# Designing a minibinder for the UPF0758 MPN domain

This site on the MPN domain of the Rhodobacter capsulatus UPF0758 protein poses a mixed chemical problem: nonpolar side chains, which favor burial, lie beside charged ones, which need water or polar partners. A 92-residue helical minibinder has to accommodate both. All structures and binding outcomes here are computed, not measured.

Target: VLSSWQALLDYCHTAMAHRPTEQFRVLFLDRKNLLIADEEQARGTVDHVPVYPREVVKRALELDASALILVHNHPSGDPTPSQADIAMTDQIRHAAEALGLVLHDHLVIGKGRELSFRAEGLL

Starting binder: GLSPEEERRVLRDAEELRRRARKFYKAFPKLGEEIERLIEESEEEGVSMEILKGAVEFEKLLFERFGDNPRKLLKLYAMVLRMMLEEWRKRR

Here is the predicted structure of the unmutated complex.
Amino acid sequence: VLSSWQALLDYCHTAMAHRPTEQFRVLFLDRKNLLIADEEQARGTVDHVPVYPREVVKRALELDASALILVHNHPSGDPTPSQADIAMTDQIRHAAEALGLVLHDHLVIGKGRELSFRAEGLL
Amino acid sequence: GLSPEEERRVLRDAEELRRRARKFYKAFPKLGEEIERLIEESEEEGVSMEILKGAVEFEKLLFERFGDNPRKLLKLYAMVLRMMLEEWRKRR
Repeated sequence: VLSSWQALLDYCHTAMAHRPTEQFRVLFLDRKNLLIADEEQARGTVDHVPVYPREVVKRALELDASALILVHNHPSGDPTPSQADIAMTDQIRHAAEALGLVLHDHLVIGKGRELSFRAEGLL
Repeated sequence: GLSPEEERRVLRDAEELRRRARKFYKAFPKLGEEIERLIEESEEEGVSMEILKGAVEFEKLLFERFGDNPRKLLKLYAMVLRMMLEEWRKRR
């Protein structure tokens, strides 16, 4: 069995760390925490990606996912989340819990660094 | 945007879901009051047909999946209506 945490971080950095604009992705997982889908949300401006919690949790239900991981990058390289990031994450968490889904974490990918909402106590 | 035919379909579907929800209001009057207030707010604020379509599609899935649990169904219906209004308020 692979280390799921380090493998996840490596995957996210490979996919996102050098992107020039903010991109928001949702990793949809099954009951065994196997990845069943990795979906990019709509692109935003350099410093803002509009995320719609309704669409995120609807998609999870459509896919019969059991859990989600949220991932986005900060092109600046600084993974510190904004207040908008925190509020959006809380909205998704609330909706996911109502549907019986688990929001495992929200990862913010910088350059050579990342931030985990769960590790920081933001989840 | 949506064609006139698509708009008519969205509104018809929204009214059908509201009618189905009303069947449970006597058992769960507080939830019923909240749902009706949210619908009235969305009508008063003029929520776009595109946002309403997205909400209605999600609501249809909820009625399919949770139809045998009326309390949970009404809670989730209210949740989607609240999310729809929040989305509209951010865009206007």

Changes always refer to the binder. Each variant is compared with the working design, the best so far.

## F58W

What happens when F58, in helix 3, becomes tryptophan?

Result: The variant is expected to be a much weaker binder. F58 lies against target R54, V57 and K58, whereas W58 yields no reliable complex. The larger ring may not fit.

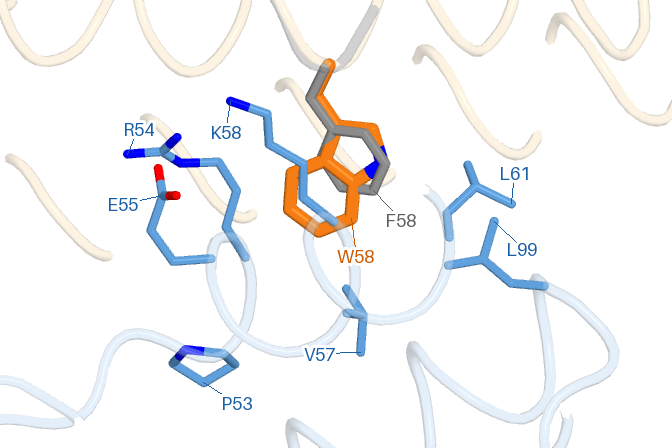
F58W overlaid on the earlier pose near target R54, V57 and K58, with the old side chain gray, the new orange and the target blue. These views use one predicted model apiece and draw its polar contacts as dashes; the description keeps to bonds found in a majority of the models.

## A55S/M84A

How do serine at 55 in helix 3 and alanine at 84 in helix 4 fare?

Result: A stronger binder is predicted, and both changes are kept. S55 grazes target R54, as A55 did, and A84 does so where M84 had no stable contact. Binder F58 gains target L61 and L99, and binder M79 gains L99, suggesting better nonpolar seating.

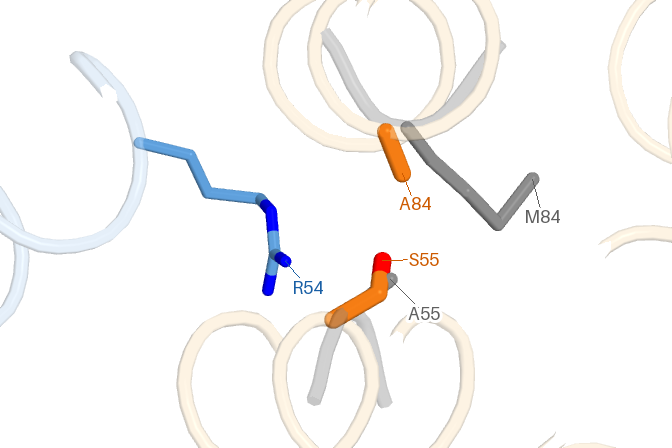
A55S/M84A beside target R54.

## I51V/S55F/L61F/E87Y

What follows from a smaller residue at 51 and three new aromatic rings?

Result: Expect a much weaker binder. Binder I51, S55 and L61 touched the target only lightly, while E87 met target Y52 and formed a salt bridge with R54. No dependable arrangement remains, and the changes cannot be judged separately.

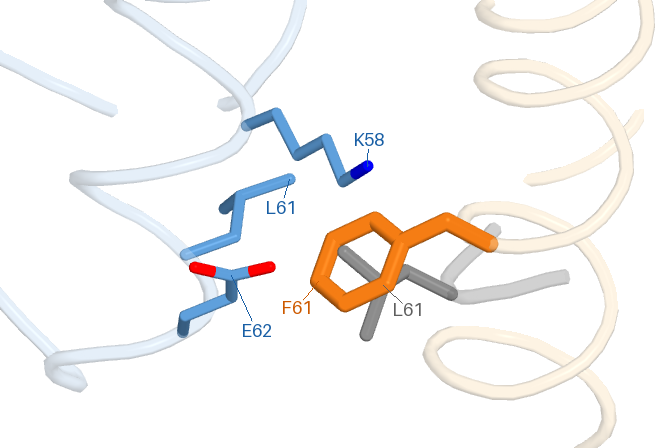
L61F near target K58, L61 and E62.

## L61F

What does this helix 3 change do alone?

Result: It too is expected to make a much weaker binder. The leucine only brushes target K58 and E62, yet phenylalanine leaves no credible complex. Light contact evidently need not mean room for a rigid ring.

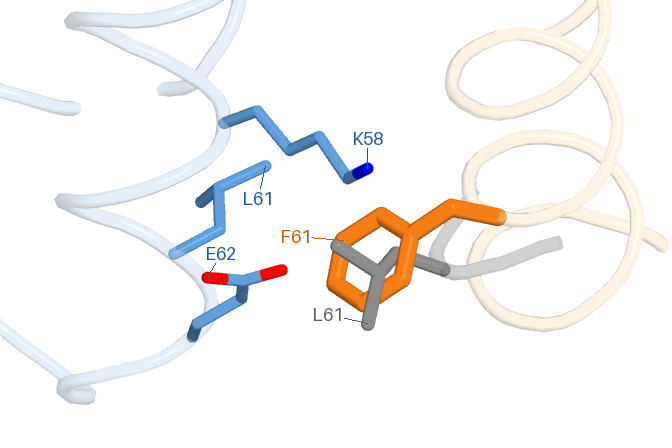
L61F alone, with target K58, L61 and E62.

## E87S

How does serine compare with glutamate in helix 4?

Result: The prediction is a much weaker binder. S87 touches target P50 but gives up Y52 and the salt bridge to R54, and binder F58 and M79 lose some packing. The charge pair probably helps position the whole interface.

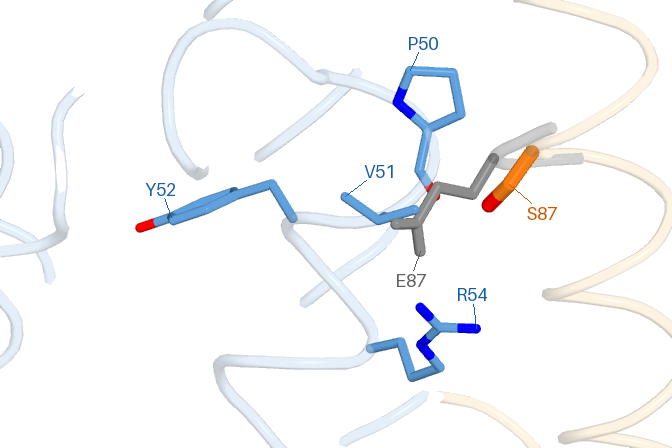
E87S near target P50, Y52 and R54.

## F58Q/E87V

What if position 58 turns polar and 87 nonpolar?

Result: This should be a much weaker binder, by prediction. Glutamine replaces a ring spanning five target residues, and valine cannot pair with target R54. Either could explain why no trustworthy pose emerges.

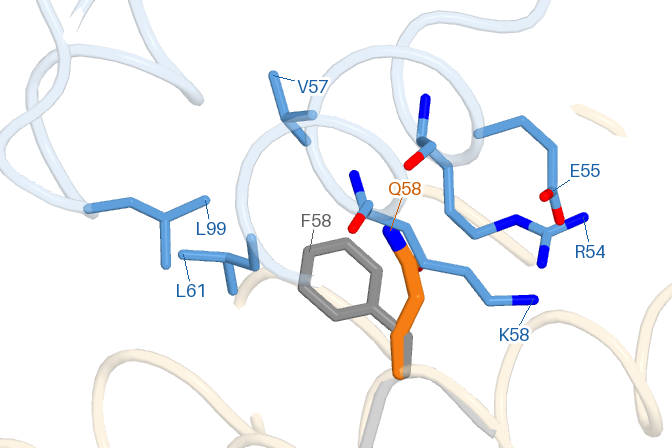
F58Q overlaid on the earlier pose, near target V57, L61 and L99.

## G54S

What does a small hydroxyl side chain do in helix 3?

Result: The variant is expected to be a stronger binder and becomes the working design. G54 offered only a backbone hydrogen bond to target R54; S54 hydrogen-bonds to R54, E55 and K58. A hydroxyl both donates and accepts, which likely suits this patch of mixed charge.

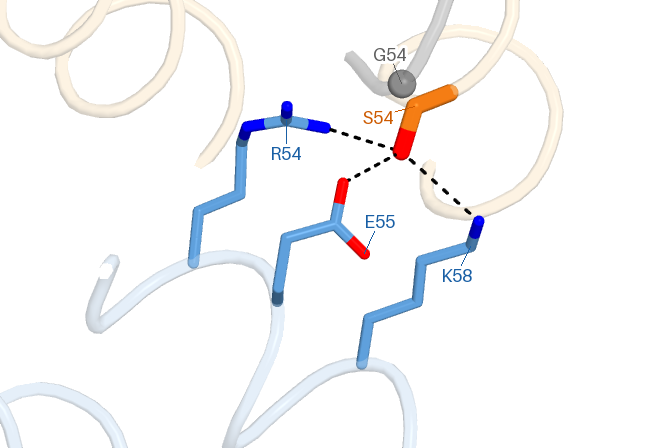
G54S with target R54, E55 and K58.

## S55A/R65N

How does helix 3 respond to restoring A55 and placing asparagine at 65?

Result: A much weaker binder is expected. R65 bonded to the backbone of target L61 and paired with D64; now the binder has no convincing placement. Since the starting design docked with A55, short, neutral N65 is the likelier cause.

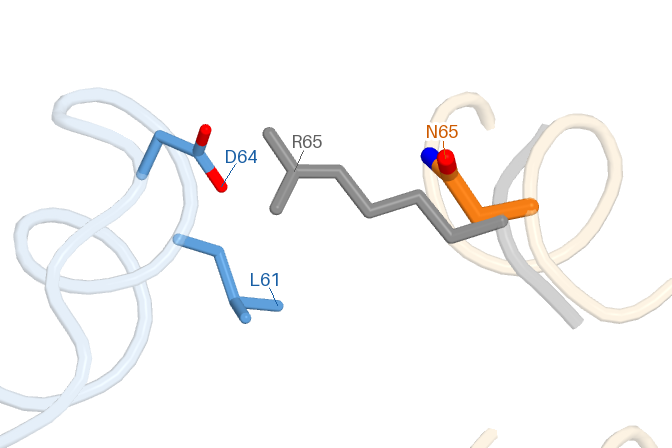
R65N overlaid on the earlier pose beside target L61 and D64.

## E57L/F66I

What do two aliphatic replacements in helix 3 bring?

Result: They are predicted to give a much weaker binder, with no reliable pose. E57 formed a salt bridge with target K58, despite sitting near the like-charged E62, and F66 skimmed target L99. Losing either interaction might matter.

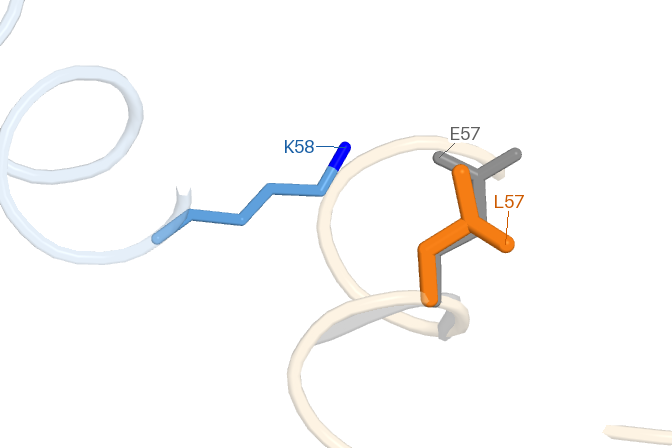
E57L overlaid on the earlier pose beside target K58.

## L61W/E87Y

What about large aromatics at 61 and 87?

Result: The expectation is a much weaker binder, and its placement is unresolved. Tryptophan may crowd target K58, L61 and E62, which leucine just reached, while tyrosine removes the charge that paired with target R54.

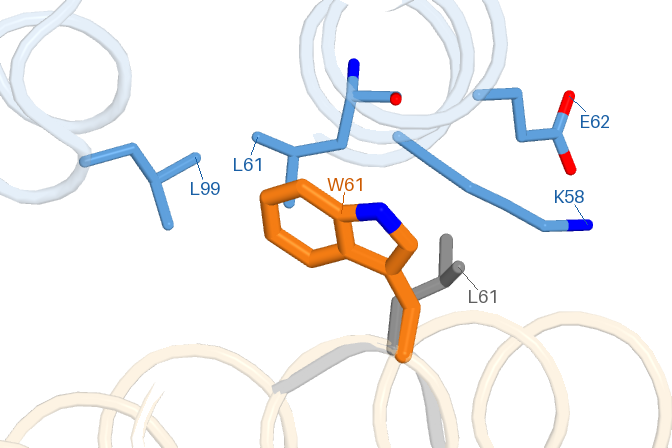
L61W overlaid on the earlier pose near target K58, L61 and E62.

## I51W/S54Y/R65Y/K90H

How do four rings spread across helices 3 and 4 fare?

Result: The computed outcome is a much weaker binder. W51 gains target Y52, but Y54 trades serine's hydrogen bonds for packing, Y65 loses the bridge to target D64, and H90 loses a faint contact with target Q91. Binder F58 also leaves target L61 and L99. The added packing apparently cannot offset these losses.

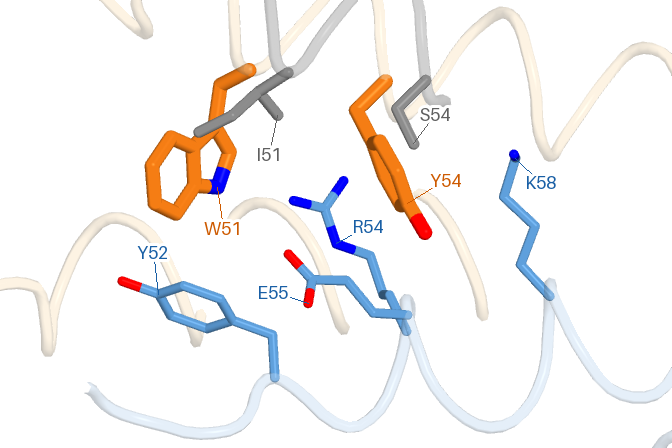
S54Y and I51W near target Y52, R54, E55 and K58.

## L61H

What does histidine do at 61?

Result: The variant is expected to be a weaker binder. H61 rests against target E62, which leucine only grazed, but binder S54 loses its hydrogen bond to target K58. The ring may disturb that polar network.

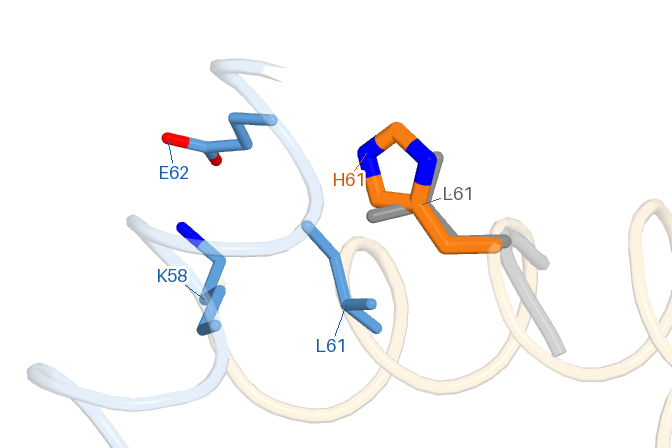
L61H near target K58, L61 and E62.

## R65A

What if the side chain at 65 shrinks to a methyl group?

Result: A much weaker binder is predicted. Alanine makes no lasting contact, giving up both the bond to target L61's backbone and the D64 salt bridge. This single change suggests that reach and positive charge matter here.

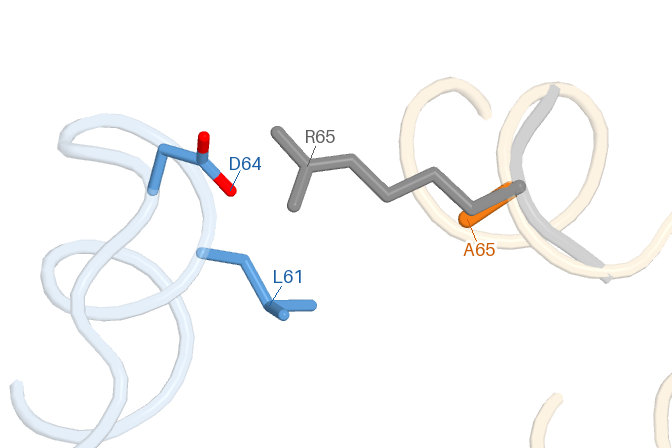
R65A with target L61 and D64.

## S55T/E57Q/F58Y/L62F

How do four fairly conservative changes in helix 3 add up?

Result: Together they are expected to make a much weaker binder, without a credible complex. Q57 lacks the charge that paired with target K58, and Y58 brings a hydroxyl to a largely nonpolar contact. T55 and F62 enlarge lightly touching residues. No single cause stands out.

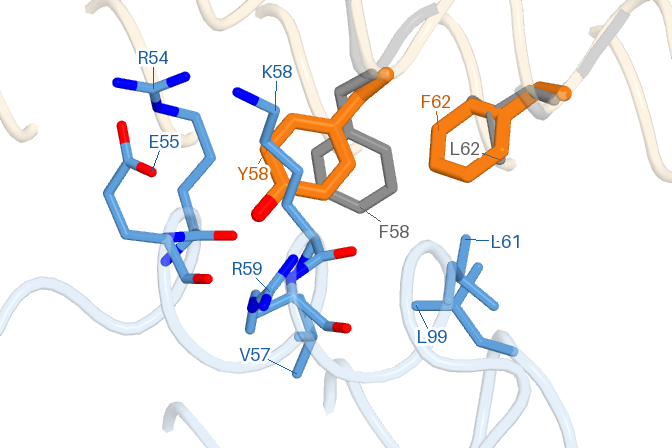
F58Y and L62F overlaid on the earlier pose near target V57, K58, L61 and L99.

## F58V/L61I/L76I/R91F

What follows from three beta-branched residues and phenylalanine at 91?

Result: Expect a much weaker binder. V58 keeps only target K58 of the ring's partners, and I76 holds target L99 but loses A98. I61 meets target L61, and F91 retains target Y52. Thinner nonpolar coverage is a plausible cause.

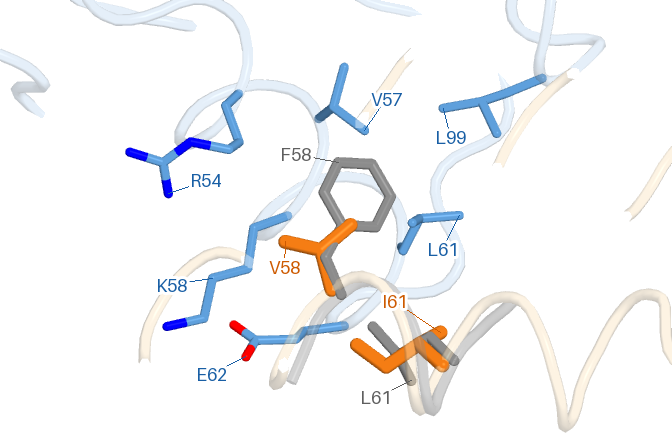
F58V and L61I near target V57, K58, L61 and L99.

## M79H

How does histidine compare with methionine in helix 4?

Result: It is predicted to give a much weaker binder. M79 covers target A95, A98 and L99. H79 hydrogen-bonds to A95's backbone and keeps A98 but loses L99, while binder L76 loses A98. This greasy patch seems to prefer a flexible nonpolar chain.

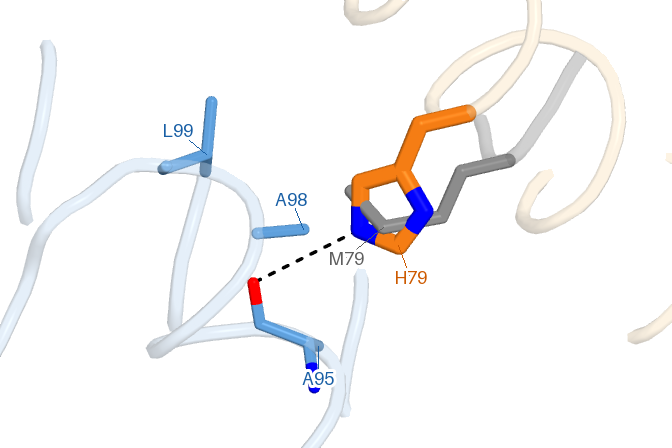
M79H with target A95, A98 and L99.

## E41R/M49E/E59I/R65K

What happens with one change in helix 2 and three in helix 3?

Result: The variant is expected to be a stronger binder, and all four changes are kept. Positions 41, 49 and 59 make no persistent target contact before or after. K65 preserves the bridge to target D64 and lies against target L61 instead of bonding to its backbone. These contacts do not clearly explain the gain, and no one change can be credited.

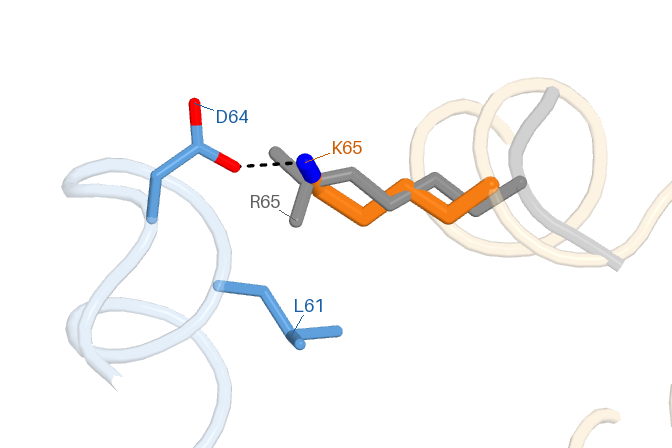
R65K beside target L61 and D64.

## The final design

This last variant is the best overall and is expected to be a much stronger binder than the start. It carries E41R/M49E/G54S/A55S/E59I/R65K/M84A.

Final binder: GLSPEEERRVLRDAEELRRRARKFYKAFPKLGEEIERLIERSEEEGVSEEILKSSVEFIKLLFEKFGDNPRKLLKLYAMVLRMALEEWRKRR

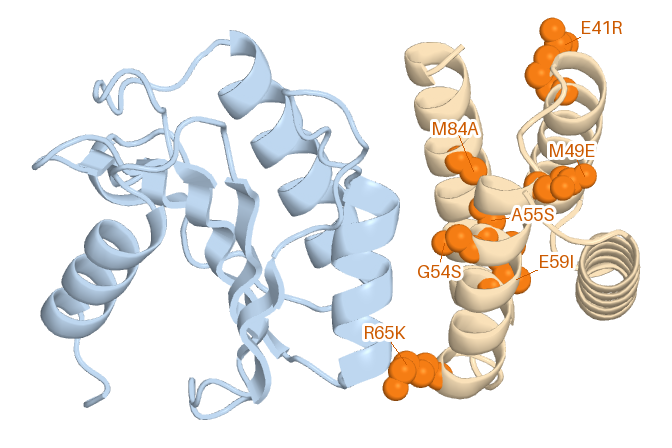
The final complex, with the target pale blue, the binder pale orange and side chains differing from the start as orange spheres.

## What this target wants

The predictions favor a nonpolar core on binder helices 3 and 4. Phenylalanine at 58 spans target R54, V57, K58, L61 and L99, while L76, M79 and M83 together cover target A95, A98 and L99.

Around that core they favor matched polar partners: serine at 54 for target R54, E55 and K58, glutamate at 87 for target R54, and a long positive side chain at 65 for target D64. Binder E57 pairs with target K58 and binder R91 meets target Y52, though neither was changed alone.

They disfavor rings at binder position 61, where leucine does best, resizing F58, a polar ring at 79, and removing the charge at 65 or 87.